User: What is the target, and where does the binder sit on it?

Expert: It is an acyl carrier protein from Sulfuricurvum sp., a type of protein that carries growing acyl chains. The binder, a nanobody, sits on a mostly helical surface where hydrophobic and charged side chains mix. All structures and binding effects here are computed estimates, untested by experiment.

User: The target sequence is: MTKQDLITEIEDILQVDEGSLNEETALASLEDWDSLAFISIIALFDKKLSKKVSLDELKQCQSVGDIIALSGI

The starting nanobody, numbered sequentially rather than by an antibody scheme, is: EVQLVESGGGLVQPGGSLRLSCAASGSTISDFINAWYRQAPGKGRELVAGITLQGLPVYADSVKGRFTISRDNAKNTLYLQMNSLRPEDTAVYYCAFIRLGGRRLPRAHYWGQGTLVTVSS

Co-folded model of the target and the binder:
Amino acid sequence: MTKQDLITEIEDILQVDEGSLNEETALASLEDWDSLAFISIIALFDKKLSKKVSLDELKQCQSVGDIIALSGI
Amino acid sequence: EVQLVESGGGLVQPGGSLRLSCAASGSTISDFINAWYRQAPGKGRELVAGITLQGLPVYADSVKGRFTISRDNAKNTLYLQMNSLRPEDTAVYYCAFIRLGGRRLPRAHYWGQGTLVTVSS
């Protein structure tokens, strides 16, 4: 899985248009950055990356790039 | 058509235990991410525990080691076992079923009406 593939999956979870996010995008600007997104991203990391991420780690993220950094890609 | 009904809330002393149930109808529990959320007075709703589609349990750090999420696919029911309860666990607890969107089906989420848990000091 590439960084772009991960961004595309995050776009689907957050219900935003394809290509609308980049690593600099502020998560606070996104309407659907909430606890539903958190569990969805945890499920994505477990399924696609075999990687566990905690809720607290996601809550500390401020940008899409922070989420990508948690993935280790 | 999807209906979630929580039960098992109540008043308990610190250190006590409660078991919450969320009975589902109109859907199959294993087709969703299943979760428990809570909302304390004057605060936002926060995720407490969840089960991914692959069956991986997830917990908030504040409840790890004290709470256990589980499900019974035959009874179509989600559970939350809460042990070593603290006053800060006081909240309305909601179950939620979440489907990630994709090409075949749009994203969906369903909530129950909530069950109150009060831990009095």

Which parts meet?

Expert: The binder's CDR3 lies against target Q15, L36 and S40, and its CDR1 touches target I39. CDR2 covers target I39, I42, A43, D46, K47 and L55, while framework Y37 and L47 flank target S35. Each step is compared with the incumbent, the best design so far.

User: Does I33->T make this nanobody a better binder?

Expert: No, it is predicted to be no different. This CDR1 residue rests on target I39 either way, so a smaller, more polar branched side chain seems sufficient.

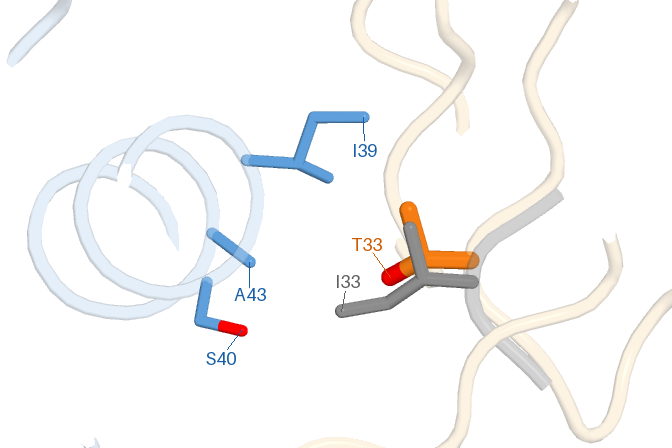
I33->T near target I39, S40 and A43, with old side chains gray, new ones orange and target residues blue. Throughout, dashed lines are the polar contacts of just the one model drawn; some don't hold up in repeat predictions, and the text doesn't count them.

User: Is the T52->P + V58->I variant expected to keep, gain or lose binding?

Expert: It is expected to lose binding. In the incumbent's CDR2, T52 touches target A43, and V58 meets target I39, I42 and L55. The variant has no reliable modeled placement, so new contacts cannot be read. Proline may distort the backbone, but this step cannot separate the substitutions.

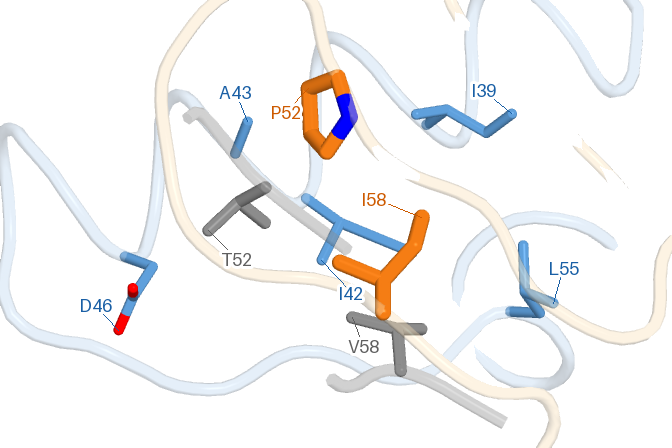
T52->P + V58->I near target I39, I42, A43, D46 and L55.

User: Would T52->L + R107->L bind less well than the incumbent?

Expert: No, about as well, by prediction. Binder L52 extends beyond target A43 to I39, I42 and D46. In CDR3, L107 gives up arginine's contact with target L36 and only grazes Q15. A gain and a loss may be canceling.

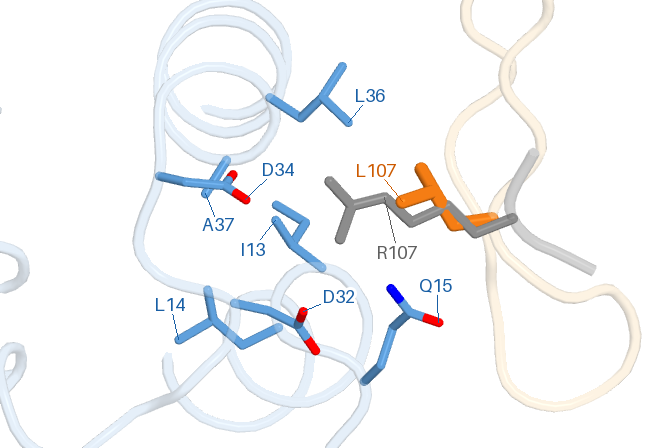
R107->L near target I13, Q15 and L36.

User: If we introduce Q54->E + H109->N, should we expect improvement?

Expert: No, expect no meaningful change. In CDR2, E54 turns a simple contact with target K47 into a salt bridge, while CDR3's N109 nearly loses target L36. Exposed salt bridges often add little, since water already accommodates both charges.

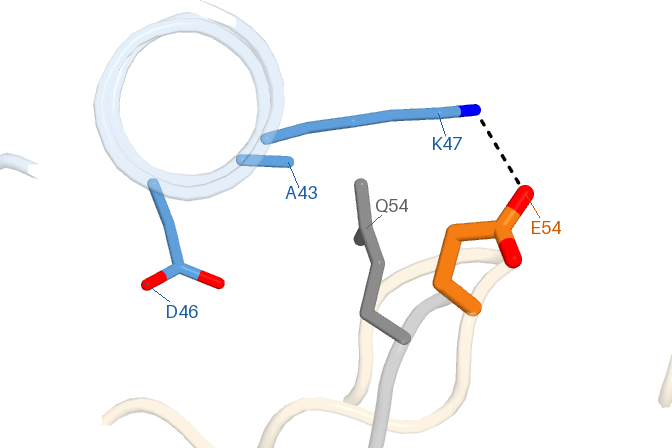
Q54->E near target A43, D46 and K47.

User: Does T52->S + L56->V compromise binding?

Expert: No, predicted binding matches the incumbent's. Both shorter CDR2 side chains withdraw, S52 from target A43 and V56 from target D46, suggesting that those original contacts contribute little.

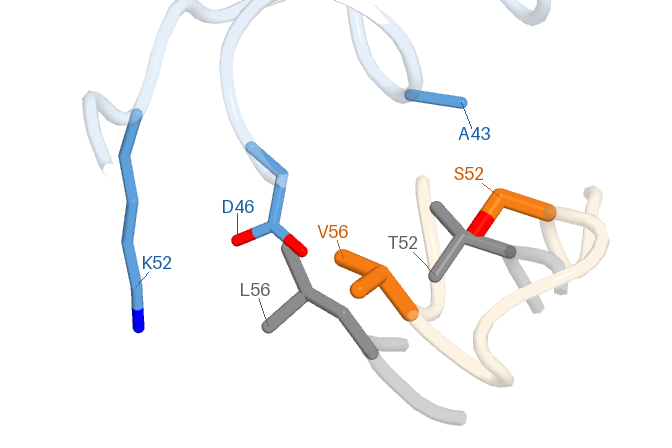
T52->S + L56->V near target A43, D46 and K52.

User: What happens to affinity with I98->T?

Expert: Predicted affinity holds steady. Threonine keeps this CDR3 position against target L36, perhaps because it retains isoleucine's branched shape.

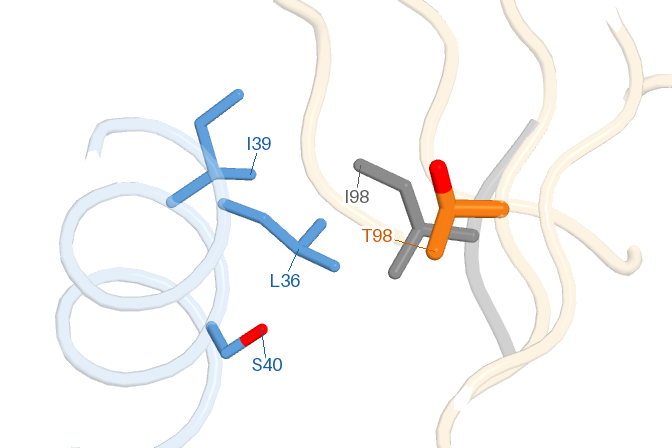
I98->T near target L36, I39 and S40.

User: Does L56->Q + R107->Q make a better binder?

Expert: No, it is no different in the predictions. Binder Q56 shifts from target D46 to K52. Binder Q107 trades contact with target Q15 and L36 for a hydrogen bond to S40, and binder I98 also loses L36. The polar gain may only replace the lost packing.

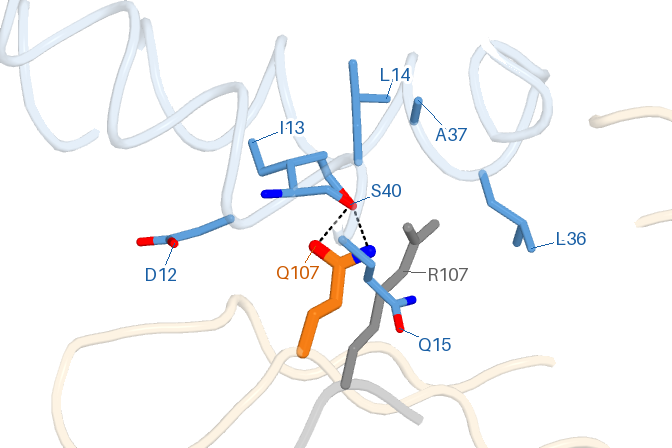
R107->Q near target Q15, L36 and S40.

User: Should L56->M + R107->K keep, gain or lose binding?

Expert: It is predicted to keep it. The binder's flexible M56 reaches target K52 as well as D46. Binder K107 keeps target Q15, leaves L36 and donates a hydrogen bond to the backbone of I13, with no evident net benefit.

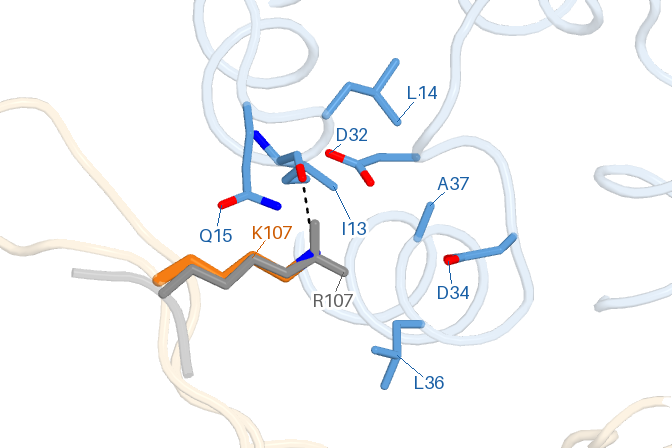
R107->K near target I13, Q15 and L36.

User: Would Y59->N bind less well?

Expert: No, it is modeled to bind about as well. This CDR2 position only brushes target L55 before and after, so the ring has little contact to lose.

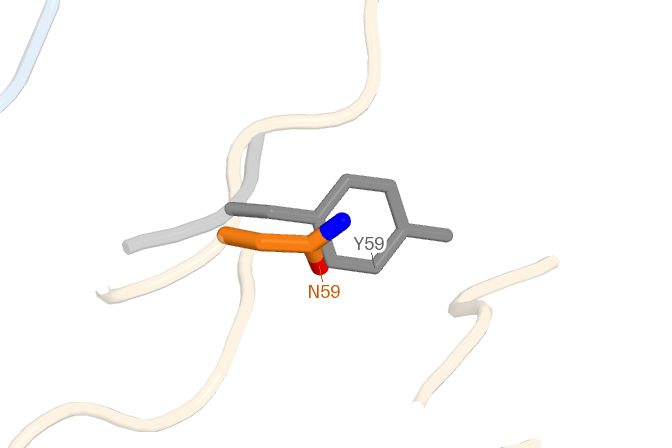
Y59->N, with no target residue close enough to be drawn.

User: Should we expect L56->Q + L100->F to improve the binder?

Expert: No meaningful change is expected. Binder Q56 adds target K52 to its D46 contact, and CDR3's F100 adds target I13 to its S40 contact. Touching more residues evidently need not improve the fit.

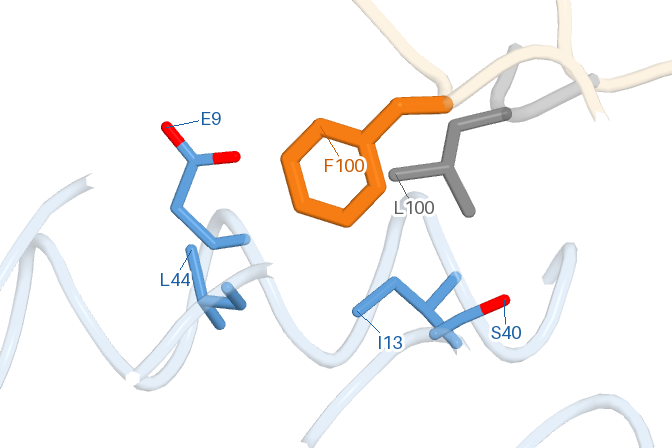
L100->F near target E9, I13, S40 and L44.

User: Does Y59->F + R107->K compromise binding?

Expert: No, it matches the incumbent in the models. Binder F59 stays marginal to target L55. Binder K107 again leaves target L36 and bonds to the I13 backbone, lying against I13 and Q15. Binder T52 gains a hydrogen bond to target D46, yet these polar additions bring no overall gain.

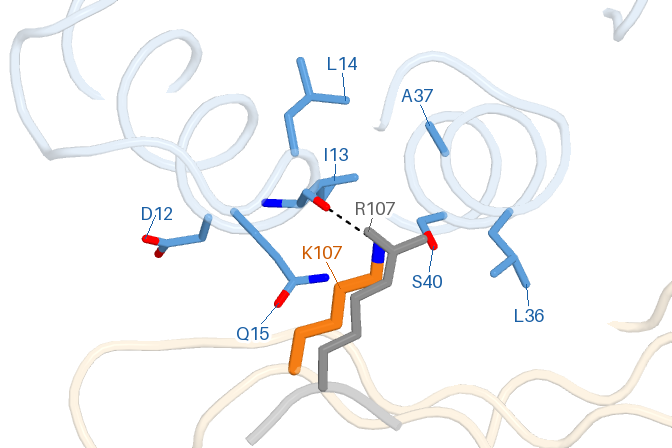
R107->K near target D12, I13, Q15 and L36.

User: What does I33->L do to affinity?

Expert: Computed affinity stays level. Leucine, an isomer of isoleucine, keeps the contact with target I39. Elsewhere, binder R103 gains a salt bridge to target D12, while binder R107 leaves target Q15.

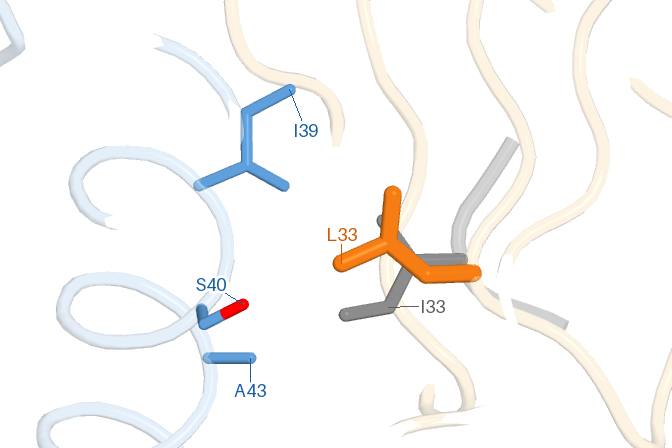
I33->L near target I39, S40 and A43.

User: Does R107->F make a better binder?

Expert: Yes, a far better one by prediction, and it becomes the incumbent. Phenylalanine keeps arginine's contacts with target Q15 and L36 and adds D12 and I13. A broad, rigid ring plausibly covers the greasy surface of I13 and L36 better than leucine or the flexible polar side chains do. Elsewhere, binder I33, T52 and L53 gain contacts with target A43, D46 and K47, respectively.

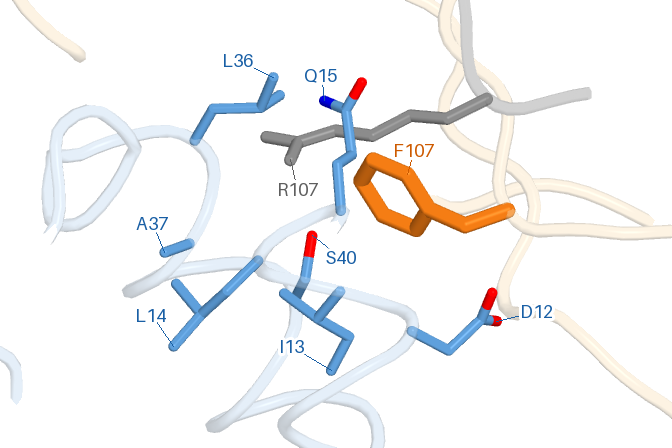
R107->F near target D12, I13, Q15 and L36.

User: With F107 in place, is I33->V + L56->F likely to keep, gain or lose binding?

Expert: It is predicted to gain binding, and both substitutions join the incumbent. Binder V33 keeps target A43 but releases S40. Binder F56 exchanges target D46 for I42 while keeping K52, and framework Y37 gains a hydrogen bond to target S35. A ring against isoleucine and lysine's hydrocarbon stem is a plausible match, though the pairing leaves the credit unassigned.

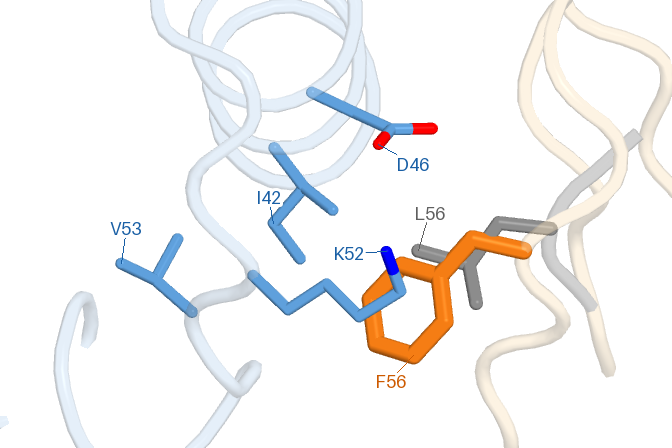
L56->F near target I42, D46, K52 and V53.

User: Would T52->V + L53->M bind less well than this incumbent?

Expert: Yes, far less well, the models suggest. Binder V52 lacks threonine's hydroxyl, loses the hydrogen bond to target D46 and touches only A43, no longer I42. Binder M53 adds target A43 to K47, while framework contacts with target S35 disappear. The lost bond may matter in this design, but position 52 tolerates leucine in an earlier pairing, and methionine could be responsible.

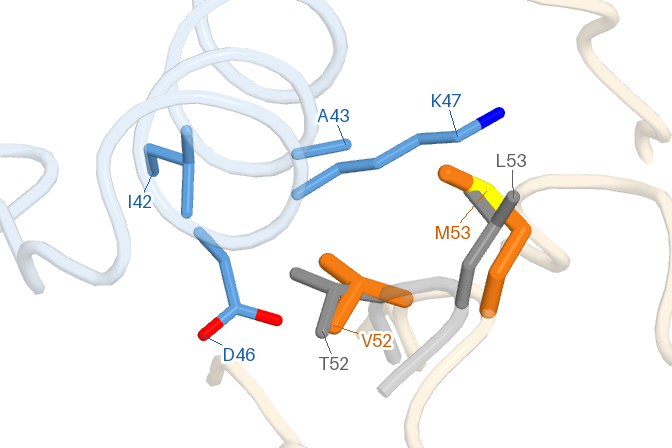
T52->V + L53->M near target I42, A43, D46 and K47.

User: If we introduce F56->V + G101->T, should we expect improvement?

Expert: No, expect a steep decline. Binder V56 loses target I42 and only skims D46 and K52. CDR3's T101 forms a hydrogen bond to target D12, which glycine hardly touches, but binder F107 loses its backbone bond to that residue. Either losing the ring or restricting the loop could be costly.

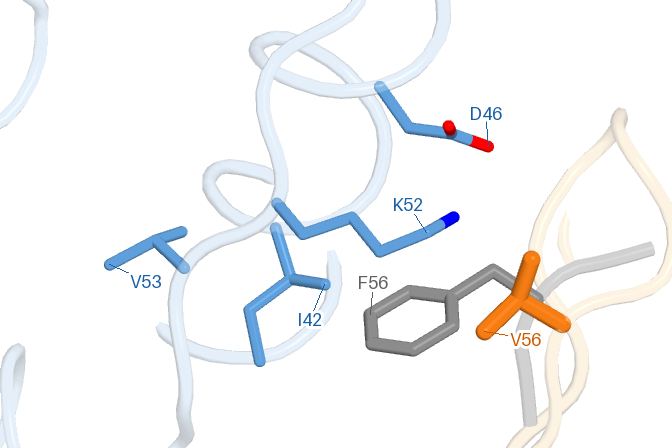
F56->V near target I42, D46, K52 and V53.

User: Does V58->I compromise binding?

Expert: No, predicted binding matches the incumbent's. Isoleucine meets the same target I39, I42 and L55, so this hydrophobic patch seems to accept an extra carbon. That casts suspicion on proline in the earlier T52->P + V58->I pair, although the background differs.

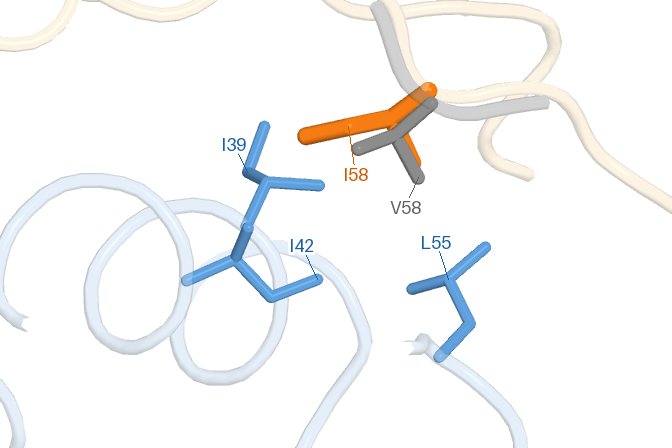
V58->I near target I39, I42 and L55.

User: What happens to affinity with Q54->L + F107->Y?

Expert: Modeled affinity holds steady. Binder L54 touches target D46 as glutamine does. Binder Y107 keeps its ring on target D12 and I13, and gains a hydrogen bond to S40 while losing L36 and the backbone bond to D12. Either aromatic seems to serve.

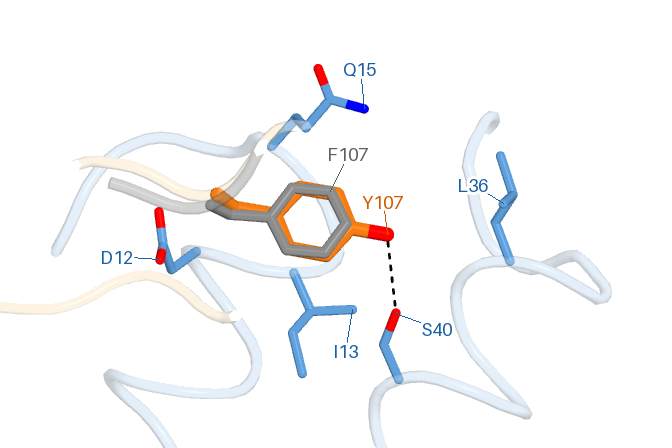
F107->Y near target D12, I13, L36 and S40.

User: Does F56->G make a better binder?

Expert: No, a far worse one is predicted. Glycine has no side chain to cover target I42 and K52 and makes no lasting contact. Framework Y37 also loses its hydrogen bonds to target S35 and the L36 backbone. This lone substitution supports an important role for F56, though glycine's flexibility may add to the loss.

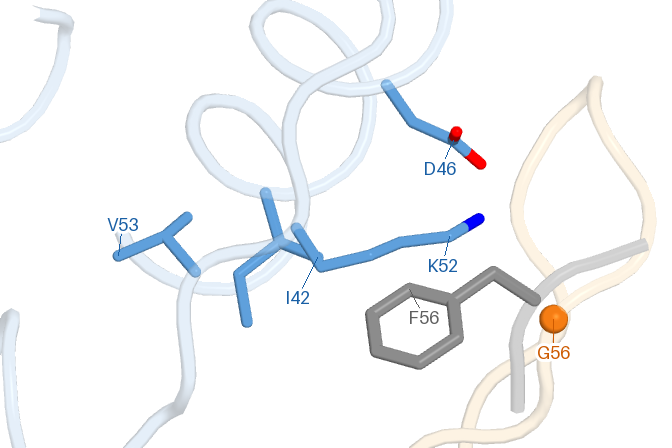
F56->G near target I42, D46, K52 and V53.

User: Which design is best overall?

Expert: The one carrying I33->V + L56->F + R107->F, predicted to bind far better than the start, with a confidently modeled interface.

Its sequence is: EVQLVESGGGLVQPGGSLRLSCAASGSTISDFVNAWYRQAPGKGRELVAGITLQGFPVYADSVKGRFTISRDNAKNTLYLQMNSLRPEDTAVYYCAFIRLGGRRLPFAHYWGQGTLVTVSS

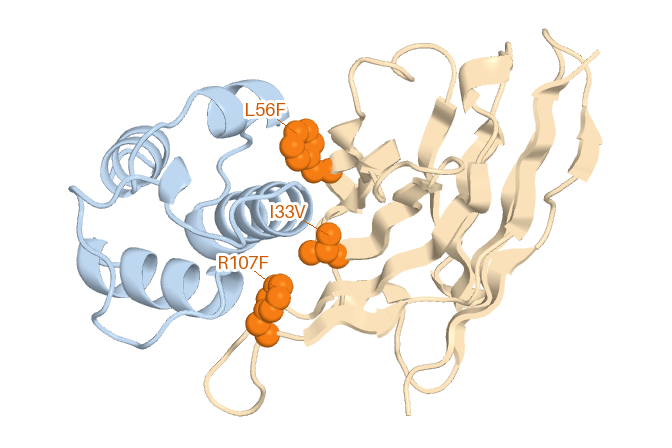
The final complex, with the target pale blue, the binder pale orange and side chains that differ from the start as orange spheres.

User: What does this target want from a binder?

Expert: The predictions favor two aromatic anchors: phenylalanine at binder position 107 over target D12, I13 and L36, with tyrosine a plausible alternative, and phenylalanine at 56 against target I42 and K52. Between them, valine or isoleucine at 58 suits target I39, I42 and L55. Binder I98 and H109 cover target L36, L100 meets target S40, A43 and L44, and framework Y37 and L47 hold target S35. Binder positions 33, 54 and 59 look permissive.

The models favor keeping binder T52, bonded to target D46, together with L53. They argue against shrinking F56 and, less directly, against proline at 52. Added salt bridges and hydrogen bonds alone bring no predicted gain, whereas both improving steps place a ring against hydrophobic target side chains.